# A nanobody against a DUF3168 domain-containing protein

## The starting interface

The starting design is a nanobody (VHH) whose CDR2, CDR3 and nearby framework lie across a helix, a loop and two strands of its target, a DUF3168 domain-containing protein from Pseudonocardiaceae. The binding outcomes given here are computed from predicted structures, and nothing is measured.

Target sequence: MRTVSEAAQQIETALKTVDKLRLYQLDDDDIDPPGLVLGPPQLTWDGYGPAPTTATFLVFLVVAVDERALERLWQFVGPVAAALDTVQDAVVQSADPGAYPAGSQNLPCYSLSVEVSL

Starting nanobody: QVQLVESGGGLVQTGGSLRLSCAASGRTGSIYATGWFRQAPGKEREFVSSISLDGSIIFYANSVKGRFTISRDNAKNTVYLQMNSLKAEDTAVYYCAATTKPSFFILLRGLYDYWGQGTQVTVSS

The two are predicted to dock like this:
């Protein structure tokens, strides 16, 4: 059994092992792609008690705006998912294409959904 | 069934500004996104900027970020590219393009099926 904070820290630690991808905070405006951003989790309760039982995190993989953006995303999505798979009782549920807001523009991204049992 | 006409090109000194317009006609209700591309002599056409119809997705090439601004006026079916702090490297024919295909990746040249004729931008010292 772990807290939401402990799960977030374990995910951050795993993400920091991915070569060539710097981990940013959600409120960072100065992202130098490629990089990773860890979003806050959705929390769910599927039992009795005050503590949540599941946290579903969003991990944003962002790349530079150029013609090879999709190639770069596909290059990195596997390694990111593999790093997340090392976290105890964590399951990568999906990776969805998207456009990550970064100041006055967007960055091409995949949003990985990671479900963690707490 | 979508026609695009660029305007606003011309000669300008380094550090100057220009505003390009891309006026759309025909089946404009089918447009999902509009993009600007440019081609300098002897170079391949390259991405500059793009905007989705509702304005929720905007991309800038790294070489123009902070200097160029894309915007839209839906009442006029027109997309603008405001170009500030122009450099000699910005000299090119600028092309407007449109796609009817929904996608998050409106930076990709292959997405665009409709193209304008181009407008020349020349930046001199």
């Amino acid at each position: 059994m772990r807290t939401v904070s402990e799960a977030a820290q374990q995910i951050e630690t795993a993400l920091k092992t991915v070569d060539k991808l710097r981990l940013y905070q959600l409120d960072d405006d100065d992202i130098d792609p490629p990089g990773l951003v860890l979003g806050p989790p959705q929390l769910t309760w599927d039992g009795y008690g005050p503590a949540p039982t599941t946290a579903t995190f969003l991990v944003f993989l962002v790349v530079a705006v150029d013609e090879r953006a999709l190639e770069r995303l596909w290059q990195f999505v596997g390694p990111v998912a593999a790093a997340l798979d090392t976290v105890q009782d964590a399951v990568v549920q999906s990776a969805d294409p998207g456009a990550y807001p970064a100041g006055s523009q967007n960055l091409p991204c995949y949003s990985l959904s990671v479900e963690v049992s707490l | 069934q979508v026609q695009l006409v660029e305007s606003g090109g011309g000669l300008v000194q380094t550090g100057g500004s220009l505003r390009l317009s891309c006026a759309a006609s025909g089946r404009t209700g089918s447009i999902y996104a509009t993009g600007w591309f440019r081609q300098a002599p002897g170079k391949e056409r390259e991405f500059v900027s793009s905007i989705s119809l509702d304005g929720s997705i905007i991309f800038y090439a790294n070489s123009v970020k902070g200097r160029f601004t894309i915007s839209r006026d839906n009442a006029k079916n027109t997309v603008y590219l405001q170009m500030n702090s122009l450099k000699a490297e910005d000299t090119a024919v600028y092309y407007c393009a449109a796609t009817t295909k929904p996608s998050f990746f409106i930076l990709l040249r292959g997405l665009y099926d409709y193209w304008g004729q181009g407008t020349q931008v020349t930046v001199s010292s």

Residues are numbered sequentially along each chain, without an antibody numbering scheme. In CDR3, F105 rests on a hydrophobic patch formed by target L70, L73, P97 and P108. Binder F104 lies against target P97 and G98, binder L107 meets target V65, D66 and P108, and binder R109 forms a salt bridge with target E67.

In CDR2, I58 makes backbone hydrogen bonds with target N106, flanked by binder I57 and F59. From the framework, Y60 hydrogen-bonds to target Q105 and F47 touches target V65. Each step makes one or more swaps in the parent sequence, the best design up to that point, and is judged against it.

## The hydrophobic patch and its neighbours

Step 1 is F105->L, and predicted binding is greatly reduced. The phenyl ring spans target L70, L73, P97 and P108, whereas the leucine variant cannot be placed reliably on the target. Leucine is also hydrophobic, so the patch probably needs a larger or flatter side chain. The parent sequence stands.

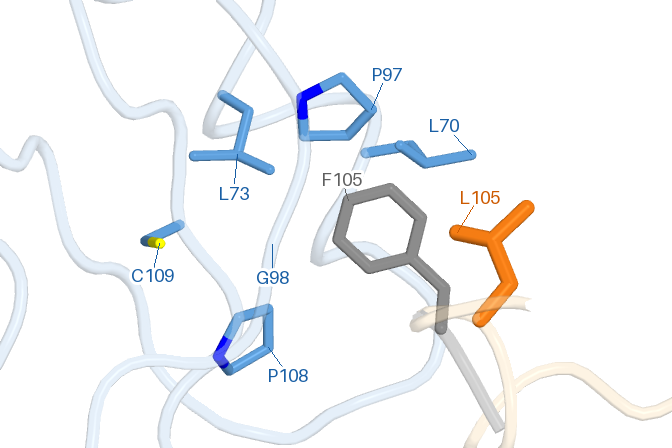
F105->L beside target L70, L73, P97 and P108, with the old side chain in gray, the new in orange and target residues in blue. Throughout, dashed lines are the polar contacts of just the one model drawn; the text counts only contacts that most of the models share.

With F59->H/L108->E/R109->F in step 2, predicted binding is again sharply reduced. Binder F59 covers target V65, N106, L107 and P108, a largely nonpolar surface that may suit histidine poorly. The other swaps put an acid near target E67 and remove the salt bridge to it. No dependable pose emerges to separate these explanations, and all three swaps are dropped.

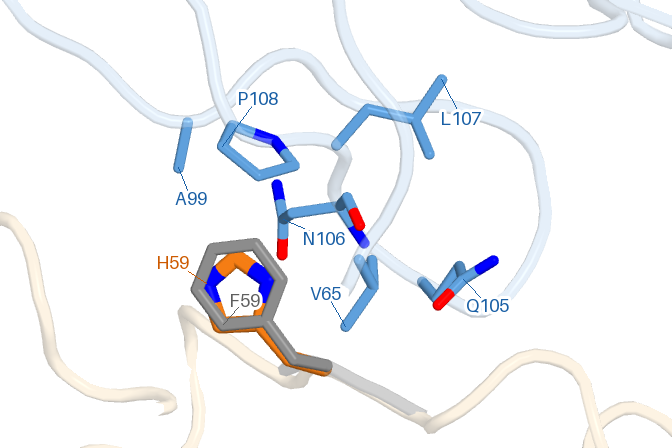
F59->H, laid onto the earlier design's pose, near target V65, N106, L107 and P108.

Step 3, F104->Q, improves predicted binding. Glutamine lies against target P97 and G98 just as phenylalanine does, so the contacts do not explain the gain. A flexible polar group may be more comfortable along this strand, where glycine leaves backbone accessible. Q104 joins the parent sequence.

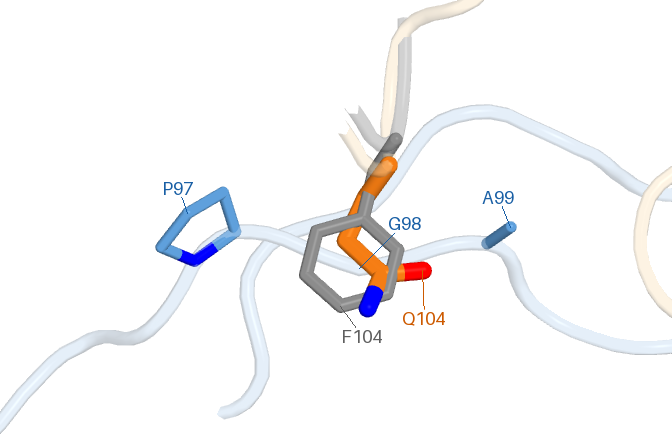
F104->Q beside target P97, G98 and A99.

In step 4, F59->M leaves predicted binding improved as well. Methionine retains target V65, N106 and P108 but gives up target L107. Meanwhile binder I57 reaches target N106 and binder L108 reaches target L70, suggesting that a slimmer, pliable side chain lets its surroundings settle closer. M59 is carried forward.

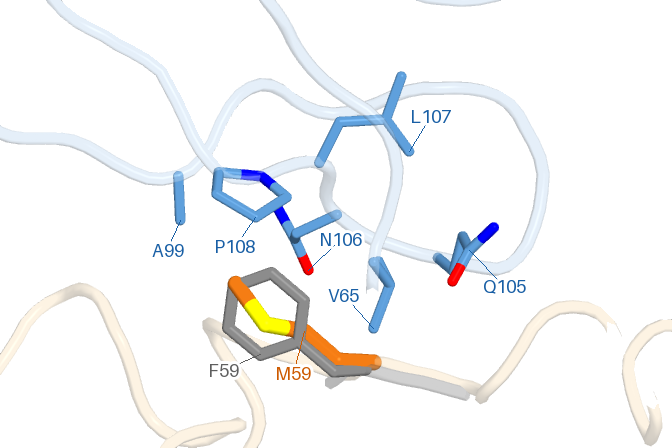
F59->M near target V65, N106, L107 and P108.

## The two target strands

Step 5 combines S56->G/M59->L/L107->F, and predicted binding is heavily reduced. In the parent sequence, S56 only grazes target N106, while M59 and binder L107 both contact target V65 and P108. The variant has no trustworthy pose. Glycine could loosen CDR2, or two altered neighbours could crowd their shared surface, but no single swap can be blamed. None is kept.

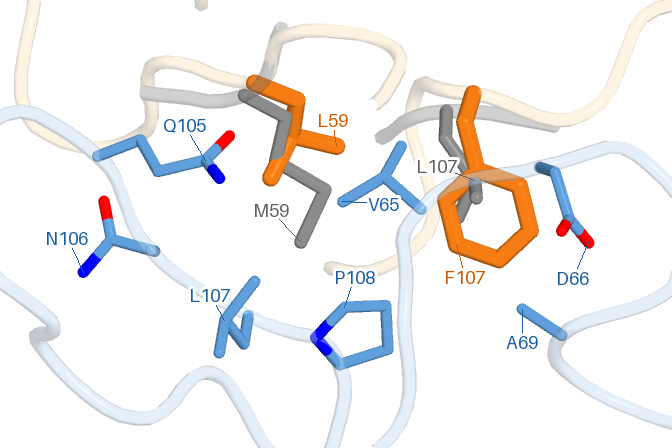
L107->F and M59->L around target V65, A69, N106 and P108.

Q104->R, in step 6, brings a large reduction in predicted binding. Arginine touches target G98 but no longer P97, and binder M59 loses target N106. The longer, charged side chain seems to fit this strand poorly and to disturb CDR2 too. Glutamine stays.

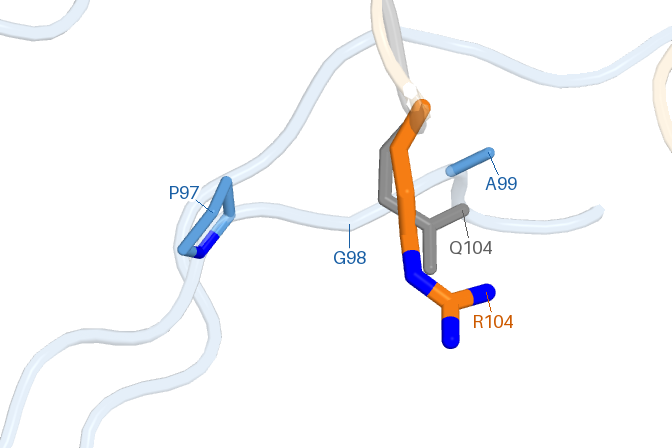
Q104->R beside target P97, G98 and A99.

Step 7 tries I57->Y/M59->L/Q104->N; predicted binding is much reduced. Binder I57 normally sits between target A99 and N106, where tyrosine may be too bulky. Leucine and asparagine also have less reach than the residues they replace. Without a reliable pose these remain conjectures, and the variant is set aside.

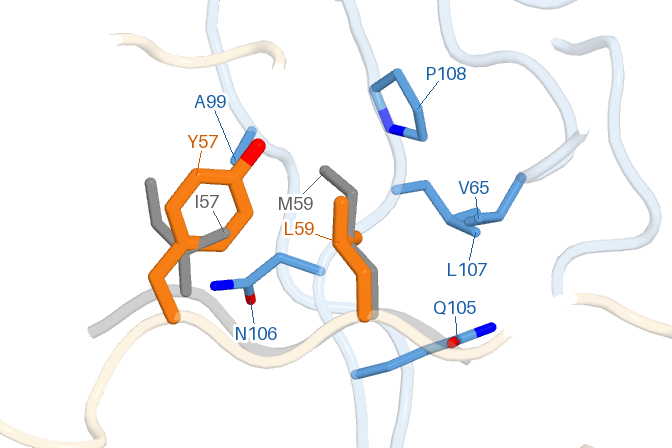
M59->L and I57->Y near target V65, A99, N106 and P108.

For Q104->F/L107->I in step 8, predicted binding is strongly reduced. The restored phenylalanine still meets target P97 and G98, but isoleucine keeps only target D66, losing V65 and P108. Binder L108 also leaves target L70. Branching close to the backbone may prevent I107 from reaching the nonpolar surface, although undoing the favourable glutamine swap probably contributes. The parent sequence is retained.

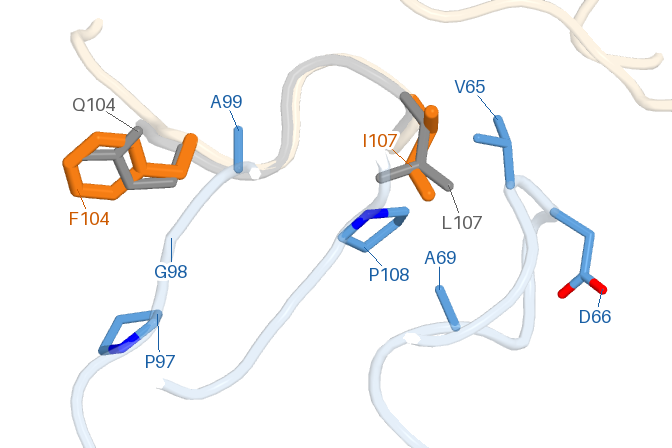
L107->I and Q104->F with target V65, D66, P97, G98 and P108.

Step 9 introduces S56->A/I57->W, which reduces predicted binding substantially. The model no longer settles on a pose. Since S56 has only a glancing contact, the likelier cause is a large indole in the space I57 occupies between target A99 and N106, though neither swap is tested alone. Both are discarded.

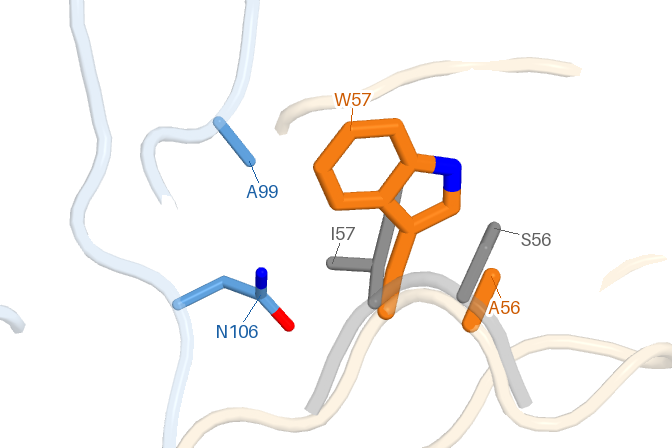
I57->W and S56->A beside target A99 and N106.

M59->W/Q104->H follows in step 10, with predicted binding far reduced. Rigid rings replace two flexible side chains, one over target V65, N106 and P108 and the other along target P97 and G98. Either could obstruct close approach, but the placement is too uncertain to tell. The parent sequence carries on.

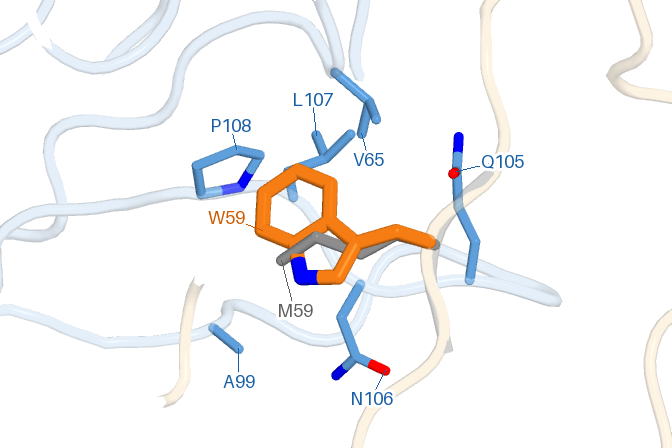
M59->W, laid onto the earlier design's pose, near target V65, N106 and P108.

## Around target V65 and the adjoining strands

Step 11 makes L107->F/R109->L, and predicted binding is improved. Phenylalanine keeps target V65 and P108 and trades the acidic D66 for A69, a better chemical match for a nonpolar ring. Binder N62 gains a backbone-to-backbone hydrogen bond with target V65. R109 no longer has a stable target contact by this stage, and leucine makes none either.

The contacts point toward F107, but the two swaps are not separated. Its presence here does suggest that the loss in step 5 depended on the accompanying swaps. Both F107 and L109 enter the parent sequence.

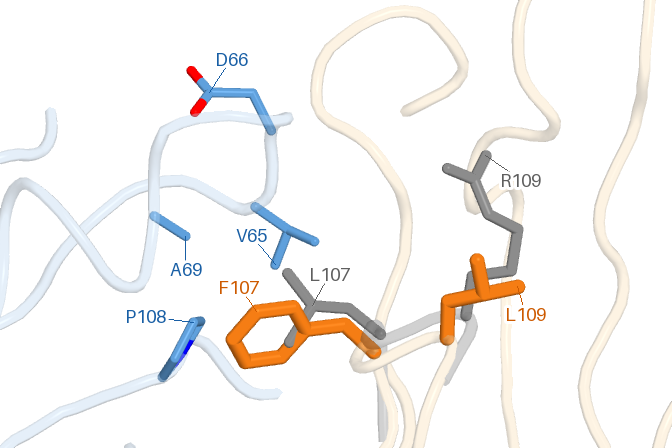
L107->F and R109->L near target V65, D66, A69 and P108.

In step 12, Q104->I sharply reduces predicted binding. Contact shifts from target P97 and G98 to G98 and A99, and the bond between binder N62 and target V65 disappears. Like arginine, isoleucine loses P97. Phenylalanine keeps that contact yet also trails glutamine, so shape and polarity probably both matter. Q104 remains.

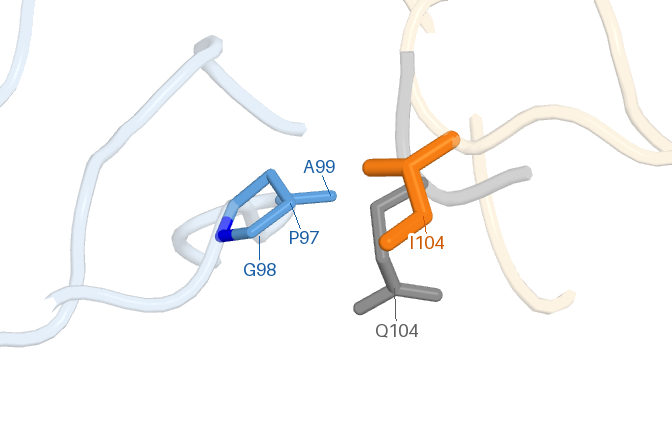
Q104->I beside target P97, G98 and A99.

Step 13 is the reversal M59->F, and predicted binding is reduced. Methionine now contacts target A99, N106 and P108; phenylalanine adds target V65 and L107, but the N62 hydrogen bond is lost. The ring may hold the two backbones apart, so touching more residues need not mean a better fit. Methionine is kept.

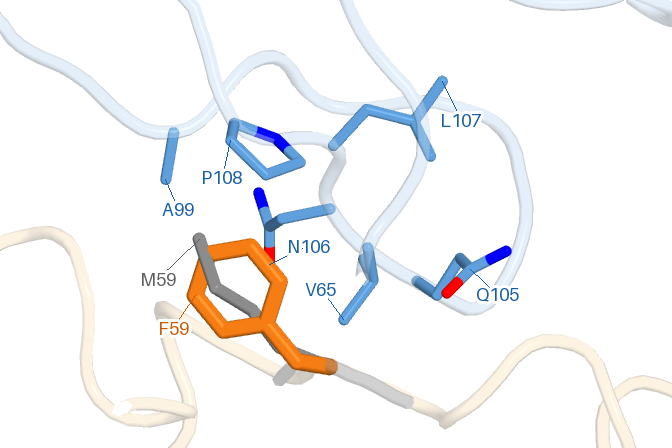
M59->F among target V65, A99, N106, L107 and P108.

With I58->V in step 14, predicted binding is essentially unchanged. Valine makes the same backbone hydrogen bonds with target N106. This position appears to work through its main chain, making one methylene group dispensable. The parent sequence keeps isoleucine.

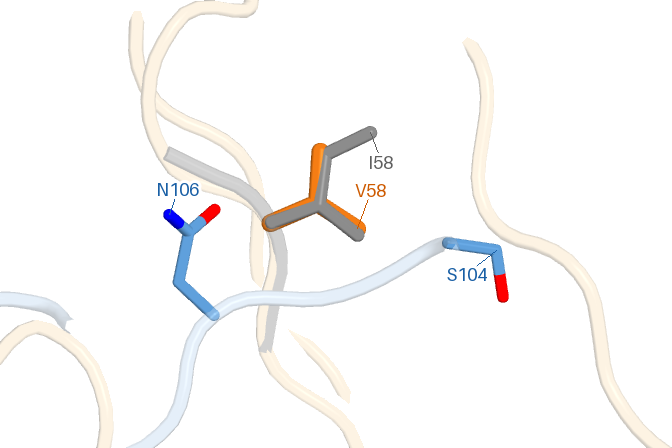
I58->V beside target S104 and N106.

Step 15, F107->Y, leaves predicted binding greatly reduced. Tyrosine retains target V65, A69 and P108 and adds D66. Elsewhere, however, binder M59 loses target P108, Q104 loses target P97, and N62 loses its bond to target V65. Accommodating the hydroxyl seems to shift the whole interface, and phenylalanine stays.

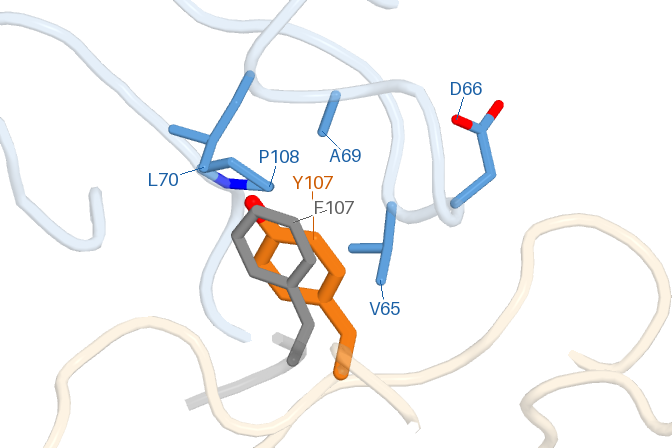
F107->Y near target V65, D66, A69 and P108.

## The strand from target P97 to A99

Step 16 pairs I57->F/Q104->A, and the reduction in predicted binding is large. F57 keeps target A99 but loses N106, while A104 keeps target G98 but loses P97. Alanine is probably too short, and the ring may fit poorly between the strands. Their separate costs are unknown, and neither is adopted.

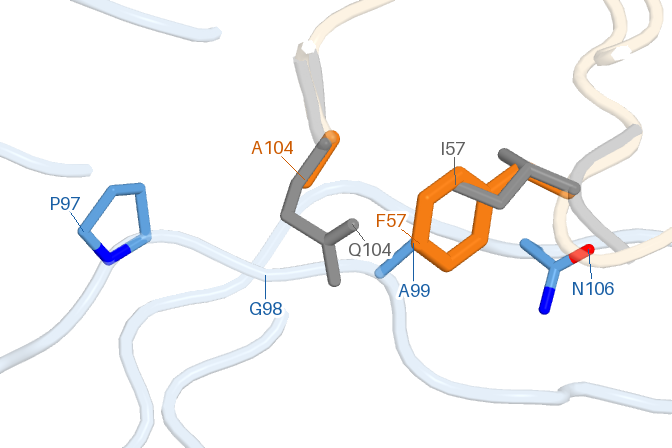
Q104->A and I57->F with target P97, G98, A99 and N106.

Under K101->E/F105->W/G110->Y in step 17, predicted binding is improved. Tryptophan preserves the contacts with target L70, L73, P97 and P108, extends to target Y110, and hydrogen-bonds to the backbone of target G98 and C109. Its indole offers both a broader surface and an NH donor that phenylalanine lacks.

Binder positions 101 and 110 make no persistent target contact before or after. W105 is therefore the most plausible contributor, though indirect effects from the other two cannot be excluded. All three are carried forward.

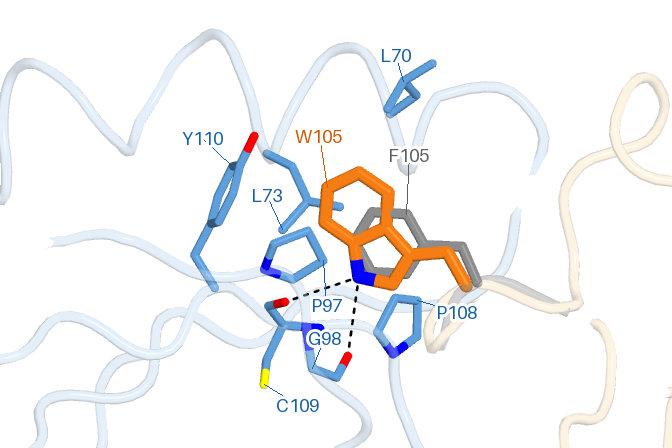
F105->W among target L70, L73, P97, G98, P108, C109 and Y110.

## The resulting complex

The best design overall carries M59, E101, Q104, W105, F107, L109 and Y110. Its interface is modelled with confidence, and its predicted binding is greatly improved over the start.

Final nanobody: QVQLVESGGGLVQTGGSLRLSCAASGRTGSIYATGWFRQAPGKEREFVSSISLDGSIIMYANSVKGRFTISRDNAKNTVYLQMNSLKAEDTAVYYCAATTEPSQWIFLLYLYDYWGQGTQVTVSS

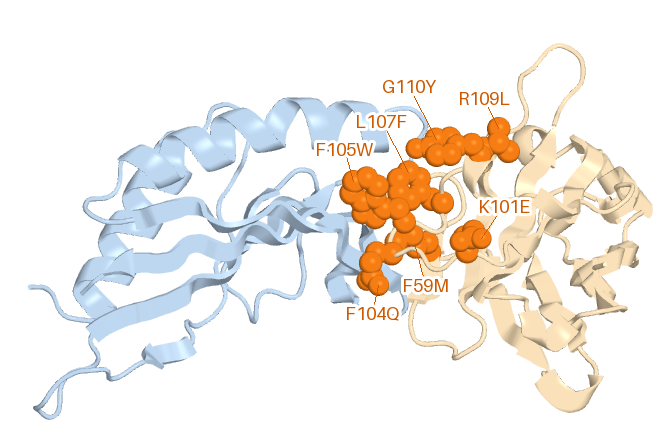
The final complex, with the target in pale blue, the binder in pale orange and side chains that differ from the start as orange spheres.

## What the target asks of a binder

The predictions favour a large aromatic at binder position 105, covering target L70, L73, P97 and P108, with tryptophan also able to bond to nearby backbone. At 107 they favour phenylalanine against target V65, A69 and P108. Slimmer, flexible residues suit the flanks: methionine at 59 and glutamine at 104, the latter lying along target P97 and G98.

Backbone hydrogen bonds complete the modelled interface, linking binder 58 to target N106, binder 60 to target Q105 and binder 62 to target V65. Either isoleucine or valine serves at 58, and the starting salt bridge appears dispensable.

The predictions argue against leucine at 105, tyrosine at 107, phenylalanine at 59, and arginine, isoleucine or phenylalanine at 104. Isoleucine is the safer choice at 57, since every variant with an aromatic there fares poorly, although always alongside other swaps. Throughout, an added local contact is a poor bargain when it displaces neighbouring packing or a backbone hydrogen bond.